An arginine projects from a helix of the target, a DUF2283 domain-containing protein from the Terrabacteria group. Its side chain offers a binder both a hydrocarbon stem to lie against and a positively charged tip to pair with. The binder here is an 80-residue minibinder.

Target sequence: MAFDILLLKEKEDDTSVVYHFGPDENDLGLLWLDKSSGVVKELKQTSVNNSEAFFQKAAVKIRQHWKAGDFPEETCWAS

Starting binder sequence: SRLYDRAKSEYEALVEEEEPAEELQPLGVNLAGQWSGDMTDADFSAFMDAVEELAAAPREEREERLDPVLDVLGDVARRN

This is the structural model for those sequences.
């Protein structure tokens, strides 16, 4: 079993994108990314004990997509 | 400042241990969160750009690539 961080796009407009992120579909936080600057902010944390680690990796993953110019409906972090 | 000294120590340790890029970038997000309120959006972007360039660099260049990361943090610390 691989430990994954699931990211699911909630919405996107010309200036920003919002993703759910978390260990599975039943424990999702929210992050926001500004398309002009690449700033990422946590709007809602997950409920797991190490919730900050989930946000940190989700932010890295979404910045990778931001640099590529691609915001998929669904993506993930897997090691 | 105390936050700067901590950040420098953590990144120097990761670079010395030749840790993979997967550890350098999440540490950057964590440190930026600890600077909440002192780091502007422009500071965050410049900081993360420098961290991402450090992580992408060949391992033998990482010690030199650490300087831009610490320069951004030093600038933030000096203004606060």
């Amino acid at each position: 079993m691989a430990f994954d961080i699931l990211l699911l796009k909630e919405k996107e407009d010309d200036t920003s994108v919002v993703y759910h992120f978390g260990p599975d579909e039943n424990d999702l936080g929210l992050l926001w990314l500004d398309k002009s600057s690449g700033v990422v902010k946590e709007l809602k944390q997950t409920s797991v004990n190490n919730s900050e680690a989930f946000f940190q990796k989700a932010a890295v993953k979404i910045r990778q997509h931001w640099k590529a110019g691609d915001f998929p409906e669904e993506t993930c972090w897997a090691s | 400042s105390r936050l700067y000294d901590r950040a420098k120590s953590e990144y120097e340790a990761l670079v010395e241990e030749e840790e993979p890029a997967e550890e350098l970038q999440p540490l950057g997000v964590n440190l930026a969160g600890q600077w909440s309120g002192d780091m502007t959006d422009a500071d965050f972007s410049a900081f993360m750009d420098a961290v991402e360039e450090l992580a992408a660099a060949p391992r033998e260049e990482r010690e030199e690539r650490l300087d831009p990361v610490l320069d951004v943090l030093g600038d933030v610390a000096r203004r606060n």

In the starting complex, that arginine, R63, meets the binder's third helix. Binder M48 rests against it, and binder D49 and E52 form salt bridges with it and with target K67. Earlier in the same helix, D41 and F44 touch V39 on a target strand. The binder's second helix lays Q25, P26, V29 and N30 along the target's helical residues F55, Q56, A59 and V60. All structures and binding changes described here come from computational prediction, not from laboratory measurement.

Each mutant is compared with the baseline, the best design up to that point. Replacements always refer to the binder.

The first mutant carries N30R, and predicted binding is improved. Binder N30 both touches and hydrogen-bonds to target Q56, whereas the arginine keeps the contact without the hydrogen bond. Elsewhere, binder E52 gains packing against target K67. The hydrogen bond appears dispensable, and a longer side chain may lie better along Q56. N30R enters the baseline.

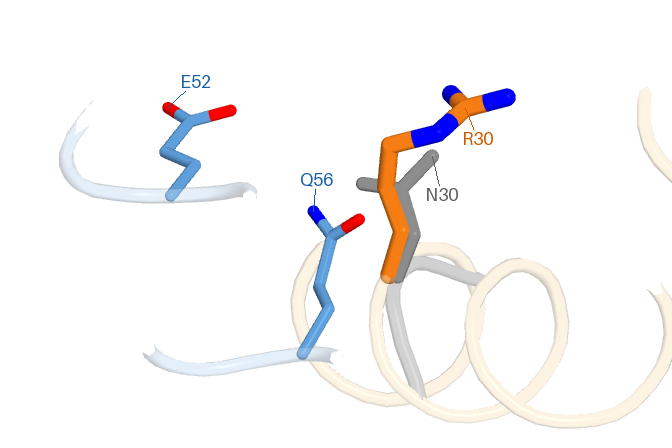
Binder N30R is shown with target E52 and Q56, with the old side chain in gray, the new one in orange and the target residues in blue. The close-ups each come from a single predicted structure, whose polar contacts are dashed; some don't hold up in repeat predictions, and the text doesn't count them.

M48Y and E52D together are predicted to be severely damaging. In the baseline, M48 lies against target R63 while binder E52 pairs with R63 and K67, but the mutant cannot be placed reliably on the target. A rigid ring may fit poorly where methionine bends, and aspartate has less reach than glutamate. Either could be responsible.

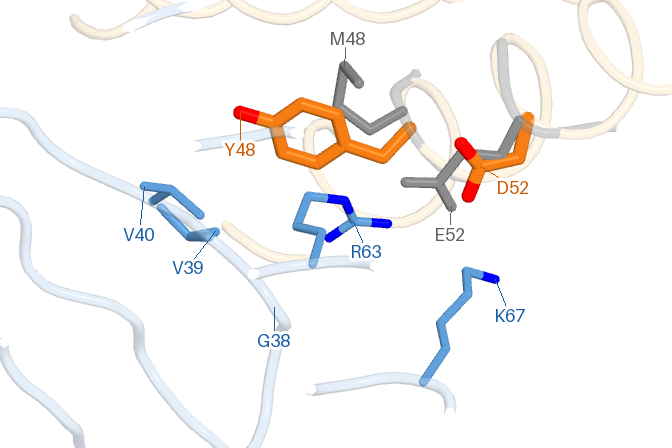
Binder E52D and M48Y are shown with target G38, V39, V40, R63 and K67.

With Q25L and D41E, the modelled interface deteriorates sharply. Position 25 still touches target V60 and position 41 still touches target V39, although binder E52 loses its packing against target K67. So small a change in contacts does little to explain so large a drop.

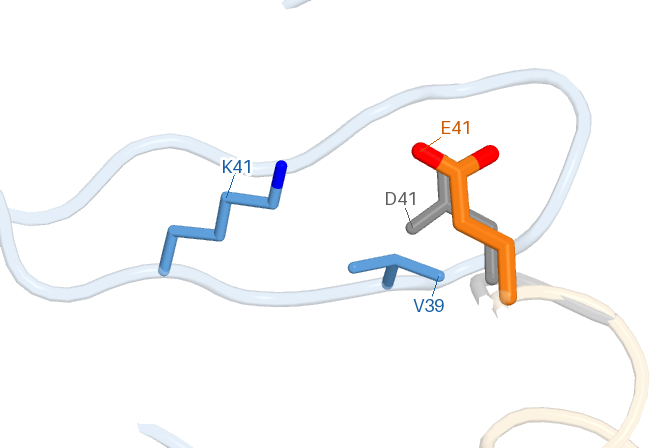
Binder D41E appears beside target V39 and K41.

Combining E23R with F44Y is predicted to be beneficial. Position 23 has no consistent target contact before or after. Y44 keeps the phenylalanine's contact with target V39 and adds a hydrogen bond to the backbone of target V40. An exposed strand backbone is a natural partner for a tyrosine hydroxyl, which suggests an explanation, though this mutant does not separate the replacements. Both are carried forward.

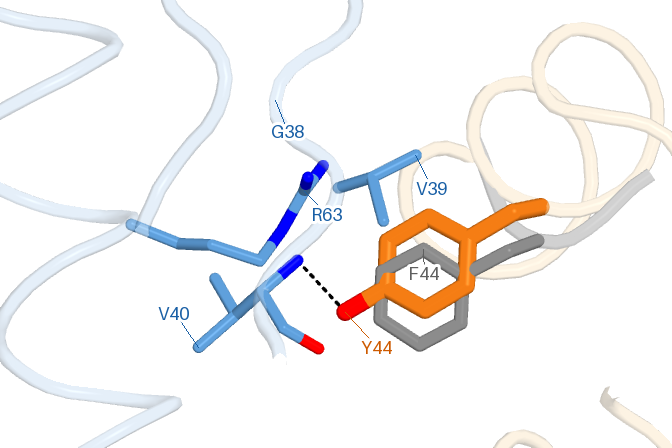
Binder F44Y is drawn with target G38, V39, V40 and R63.

M48W, made alone, greatly reduces predicted binding. Where methionine lay along target R63, tryptophan leaves the complex without a dependable arrangement. The space beside the arginine probably suits a slim, flexible side chain better than a broad ring, a reading that also fits the earlier mutant containing M48Y.

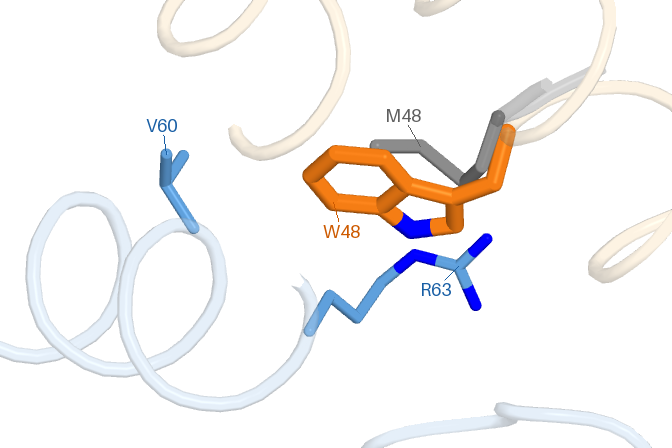
Binder M48W is shown next to target V60 and R63.

The pair Q25F and P26H is predicted to be strongly deleterious. Both original residues sit against target V60, and once they are replaced the binder's position becomes uncertain. Adjacent aromatic rings may crowd the valine, and removing proline may also alter the local backbone.

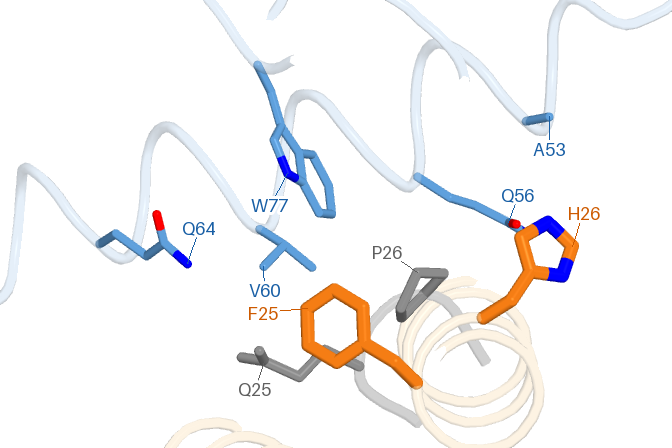
Binder P26H and Q25F appear with target A53, Q56, V60, Q64 and W77.

When Q25S accompanies Y44Q, predicted binding is reduced. S25 still reaches target V60 and Q44 still reaches target V39, but the hydrogen bond to the V40 backbone disappears. Binder D49 also loses its salt bridge to target K67, while binder E52 gains packing on R63. Glutamine can form hydrogen bonds, yet it may lack the reach and rigidity to stand in for tyrosine here. The serine could share the blame.

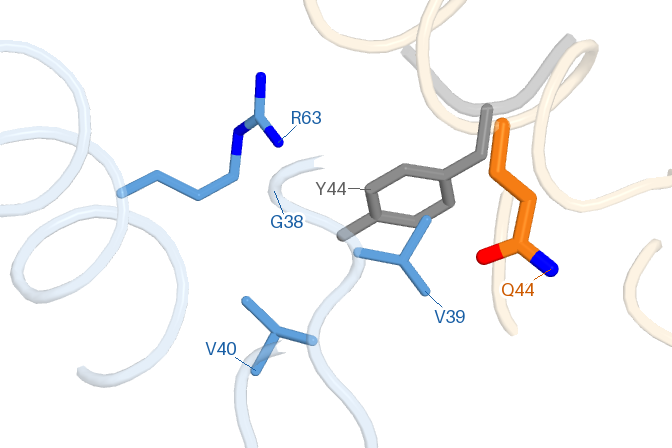
Binder Y44Q is shown with target G38, V39, V40 and R63.

Q25L paired with W35F makes the modelled interface deteriorate. Leucine retains the glutamine's contact with target V60, and position 35 has no stable target contact in either form. The contacts leave this loss unexplained, though shrinking a tryptophan could disturb the binder's own packing.

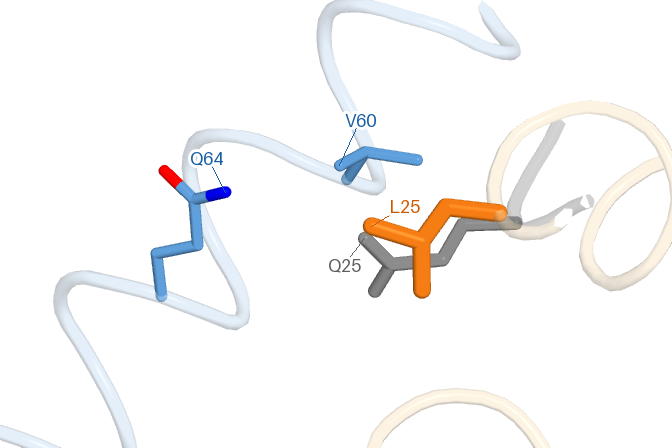
Binder Q25L is drawn beside target V60 and Q64.

A mutant bearing E19N and Q25L is predicted to be highly damaging. Position 19 lies in a binder loop and engages the target steadily as neither glutamate nor asparagine, while position 25 stays against target V60. Again the contacts offer no cause, and the replacements cannot be judged separately.

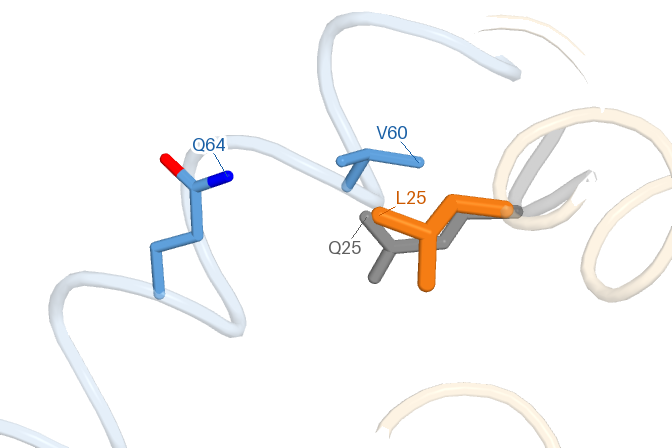
Target V60 and Q64 are shown around binder Q25L.

With Y44G alone, predicted binding is greatly reduced. Tyrosine covers target V39 and hydrogen-bonds to the V40 backbone, and glycine does neither. This single replacement shows that position 44 matters in the model. The lost contacts are a likely reason, and glycine's flexibility may also loosen the binder's third helix.

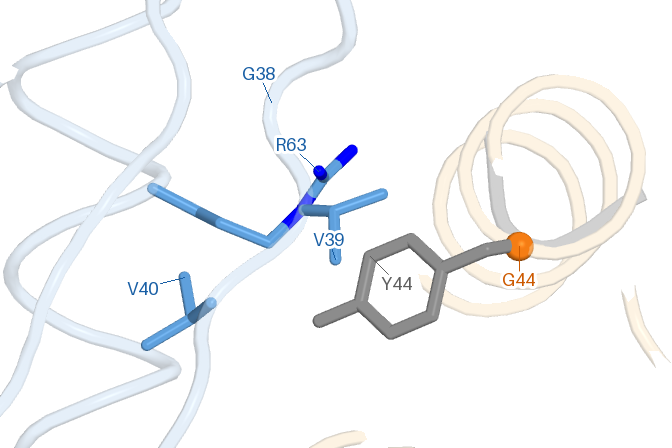
Binder Y44G appears with target G38, V39, V40 and R63.

V29L is predicted to be strongly deleterious. Valine nestles among target F55, Q56 and A59, whereas leucine keeps Q56 and A59 but loses F55. Leucine is longer and branches farther from the backbone, so it probably cannot settle into the same space. Swapping one hydrophobic residue for a larger one need not add packing, because shape matters too.

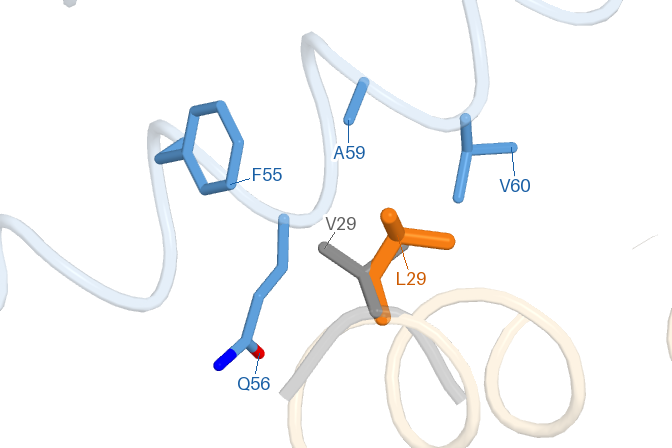
Binder V29L is shown among target F55, Q56, A59 and V60.

After D38L and D41A, the modelled interface improves. Position 38 makes no regular target contact as either residue. In the baseline, binder D41 touches target V39 but also lies near target D34, another negative charge. Alanine only grazes V39 and removes that pairing of like charges. Relief of repulsion is a plausible explanation, although D38L may contribute as well. Both replacements join the baseline.

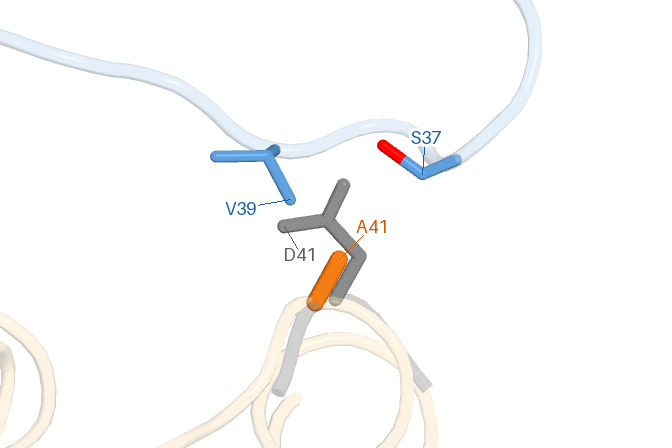
Binder D41A is drawn with target S37 and V39.

Q25L with P26L leaves predicted binding essentially unchanged. L25 stays on target V60, while position 26 moves from V60 to target Q56 and K57. Binder E22 gains contact with target W77, and binder S45 gains a hydrogen bond to the backbone of target S37. These gains may offset whatever the replacements cost, and they accompany the first mutant in which L25 is predicted to be tolerated. The baseline keeps Q25 and P26.

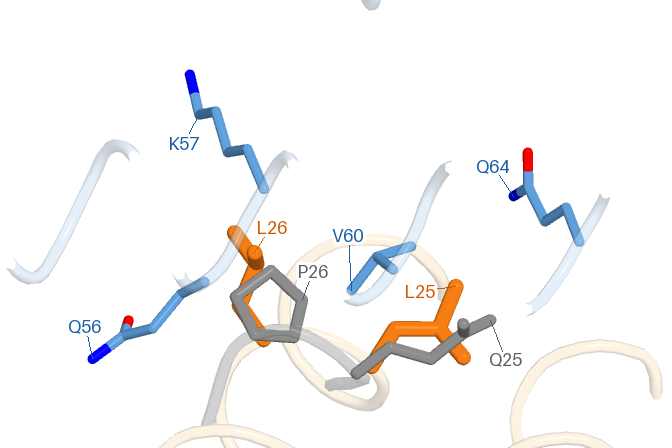
Binder P26L and Q25L appear with target Q56, K57, V60 and Q64.

For Q25L plus R30K, predicted binding is sharply reduced. Position 25 remains against target V60, and lysine touches target Q56 as arginine did. Lysine preserves the charge but lacks arginine's flat guanidinium group. That difference might matter, but the contacts do not show it, and the leucine is also a suspect.

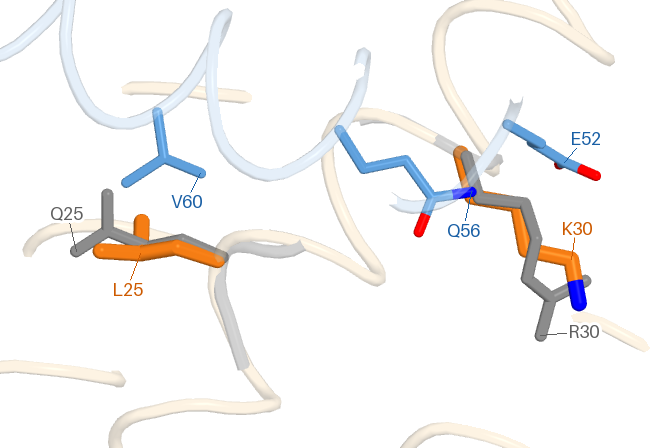
Binder R30K and Q25L are shown with target E52, Q56 and V60.

R23E and L31V together are predicted to be advantageous. Neither position holds a lasting contact with the target before or after, so any benefit is presumably indirect, perhaps through overall charge or the seating of the second helix. Both are kept, which returns position 23 to its starting glutamate and suggests that arginine there is not essential.

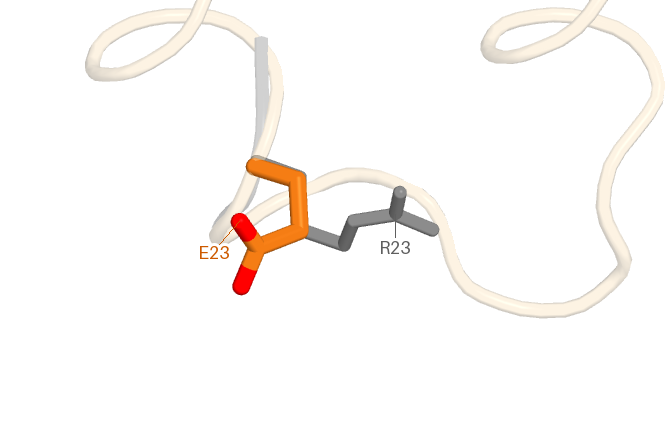
Binder R23E is shown with no target residue near enough to be drawn.

With D49N and E52H, the modelled interface deteriorates severely. The baseline's acidic side chains form salt bridges with target R63 and K67, and the mutant yields no trustworthy bound arrangement. Asparagine is neutral and histidine mostly so, making lost charge pairing the likely cause, though the share of each position is unknown. The baseline stands.

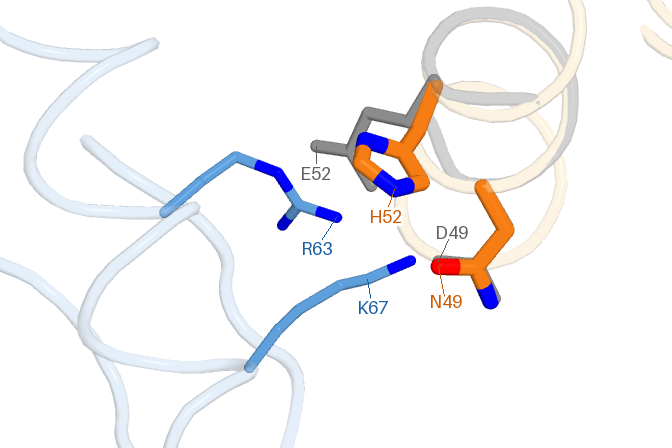
Binder E52H and D49N are laid onto the earlier design's pose beside target R63 and K67.

The best design overall carries N30R, L31V, D38L, D41A and F44Y. Its predicted binding is greatly improved over the start, and its interface is modelled with confidence.

Final binder sequence: SRLYDRAKSEYEALVEEEEPAEELQPLGVRVAGQWSGLMTAADYSAFMDAVEELAAAPREEREERLDPVLDVLGDVARRN

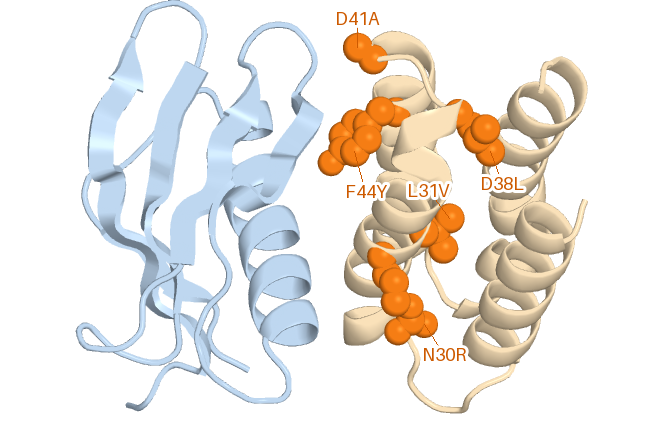
The whole final complex is shown with the target in pale blue, the binder in pale orange and the side chains that differ from the start as orange spheres.

The predictions favor a binder that meets target R63 and K67 with acidic side chains, D49 and E52, and lays a flexible M48 along the arginine. At the target strand they favor tyrosine at binder position 44, which can cover V39 and hydrogen-bond to the V40 backbone. Along the target helix, the preferred binder residues are a compact V29 against F55, Q56 and A59, R30 against Q56, and Q25 and P26 against V60. A small, uncharged residue at binder position 41 appears to suit the neighborhood of target D34, although that evidence comes from a paired replacement.

The predictions argue most directly against tryptophan at binder position 48, leucine at 29 and glycine at 44. Paired replacements also caution against neutralizing the acids at 49 and 52, shortening E52, or putting aromatic rings at 25 and 26. Leucine at 25 is never tested alone, but no mutant containing it improves predicted binding, even though it faces a hydrophobic valine on the target.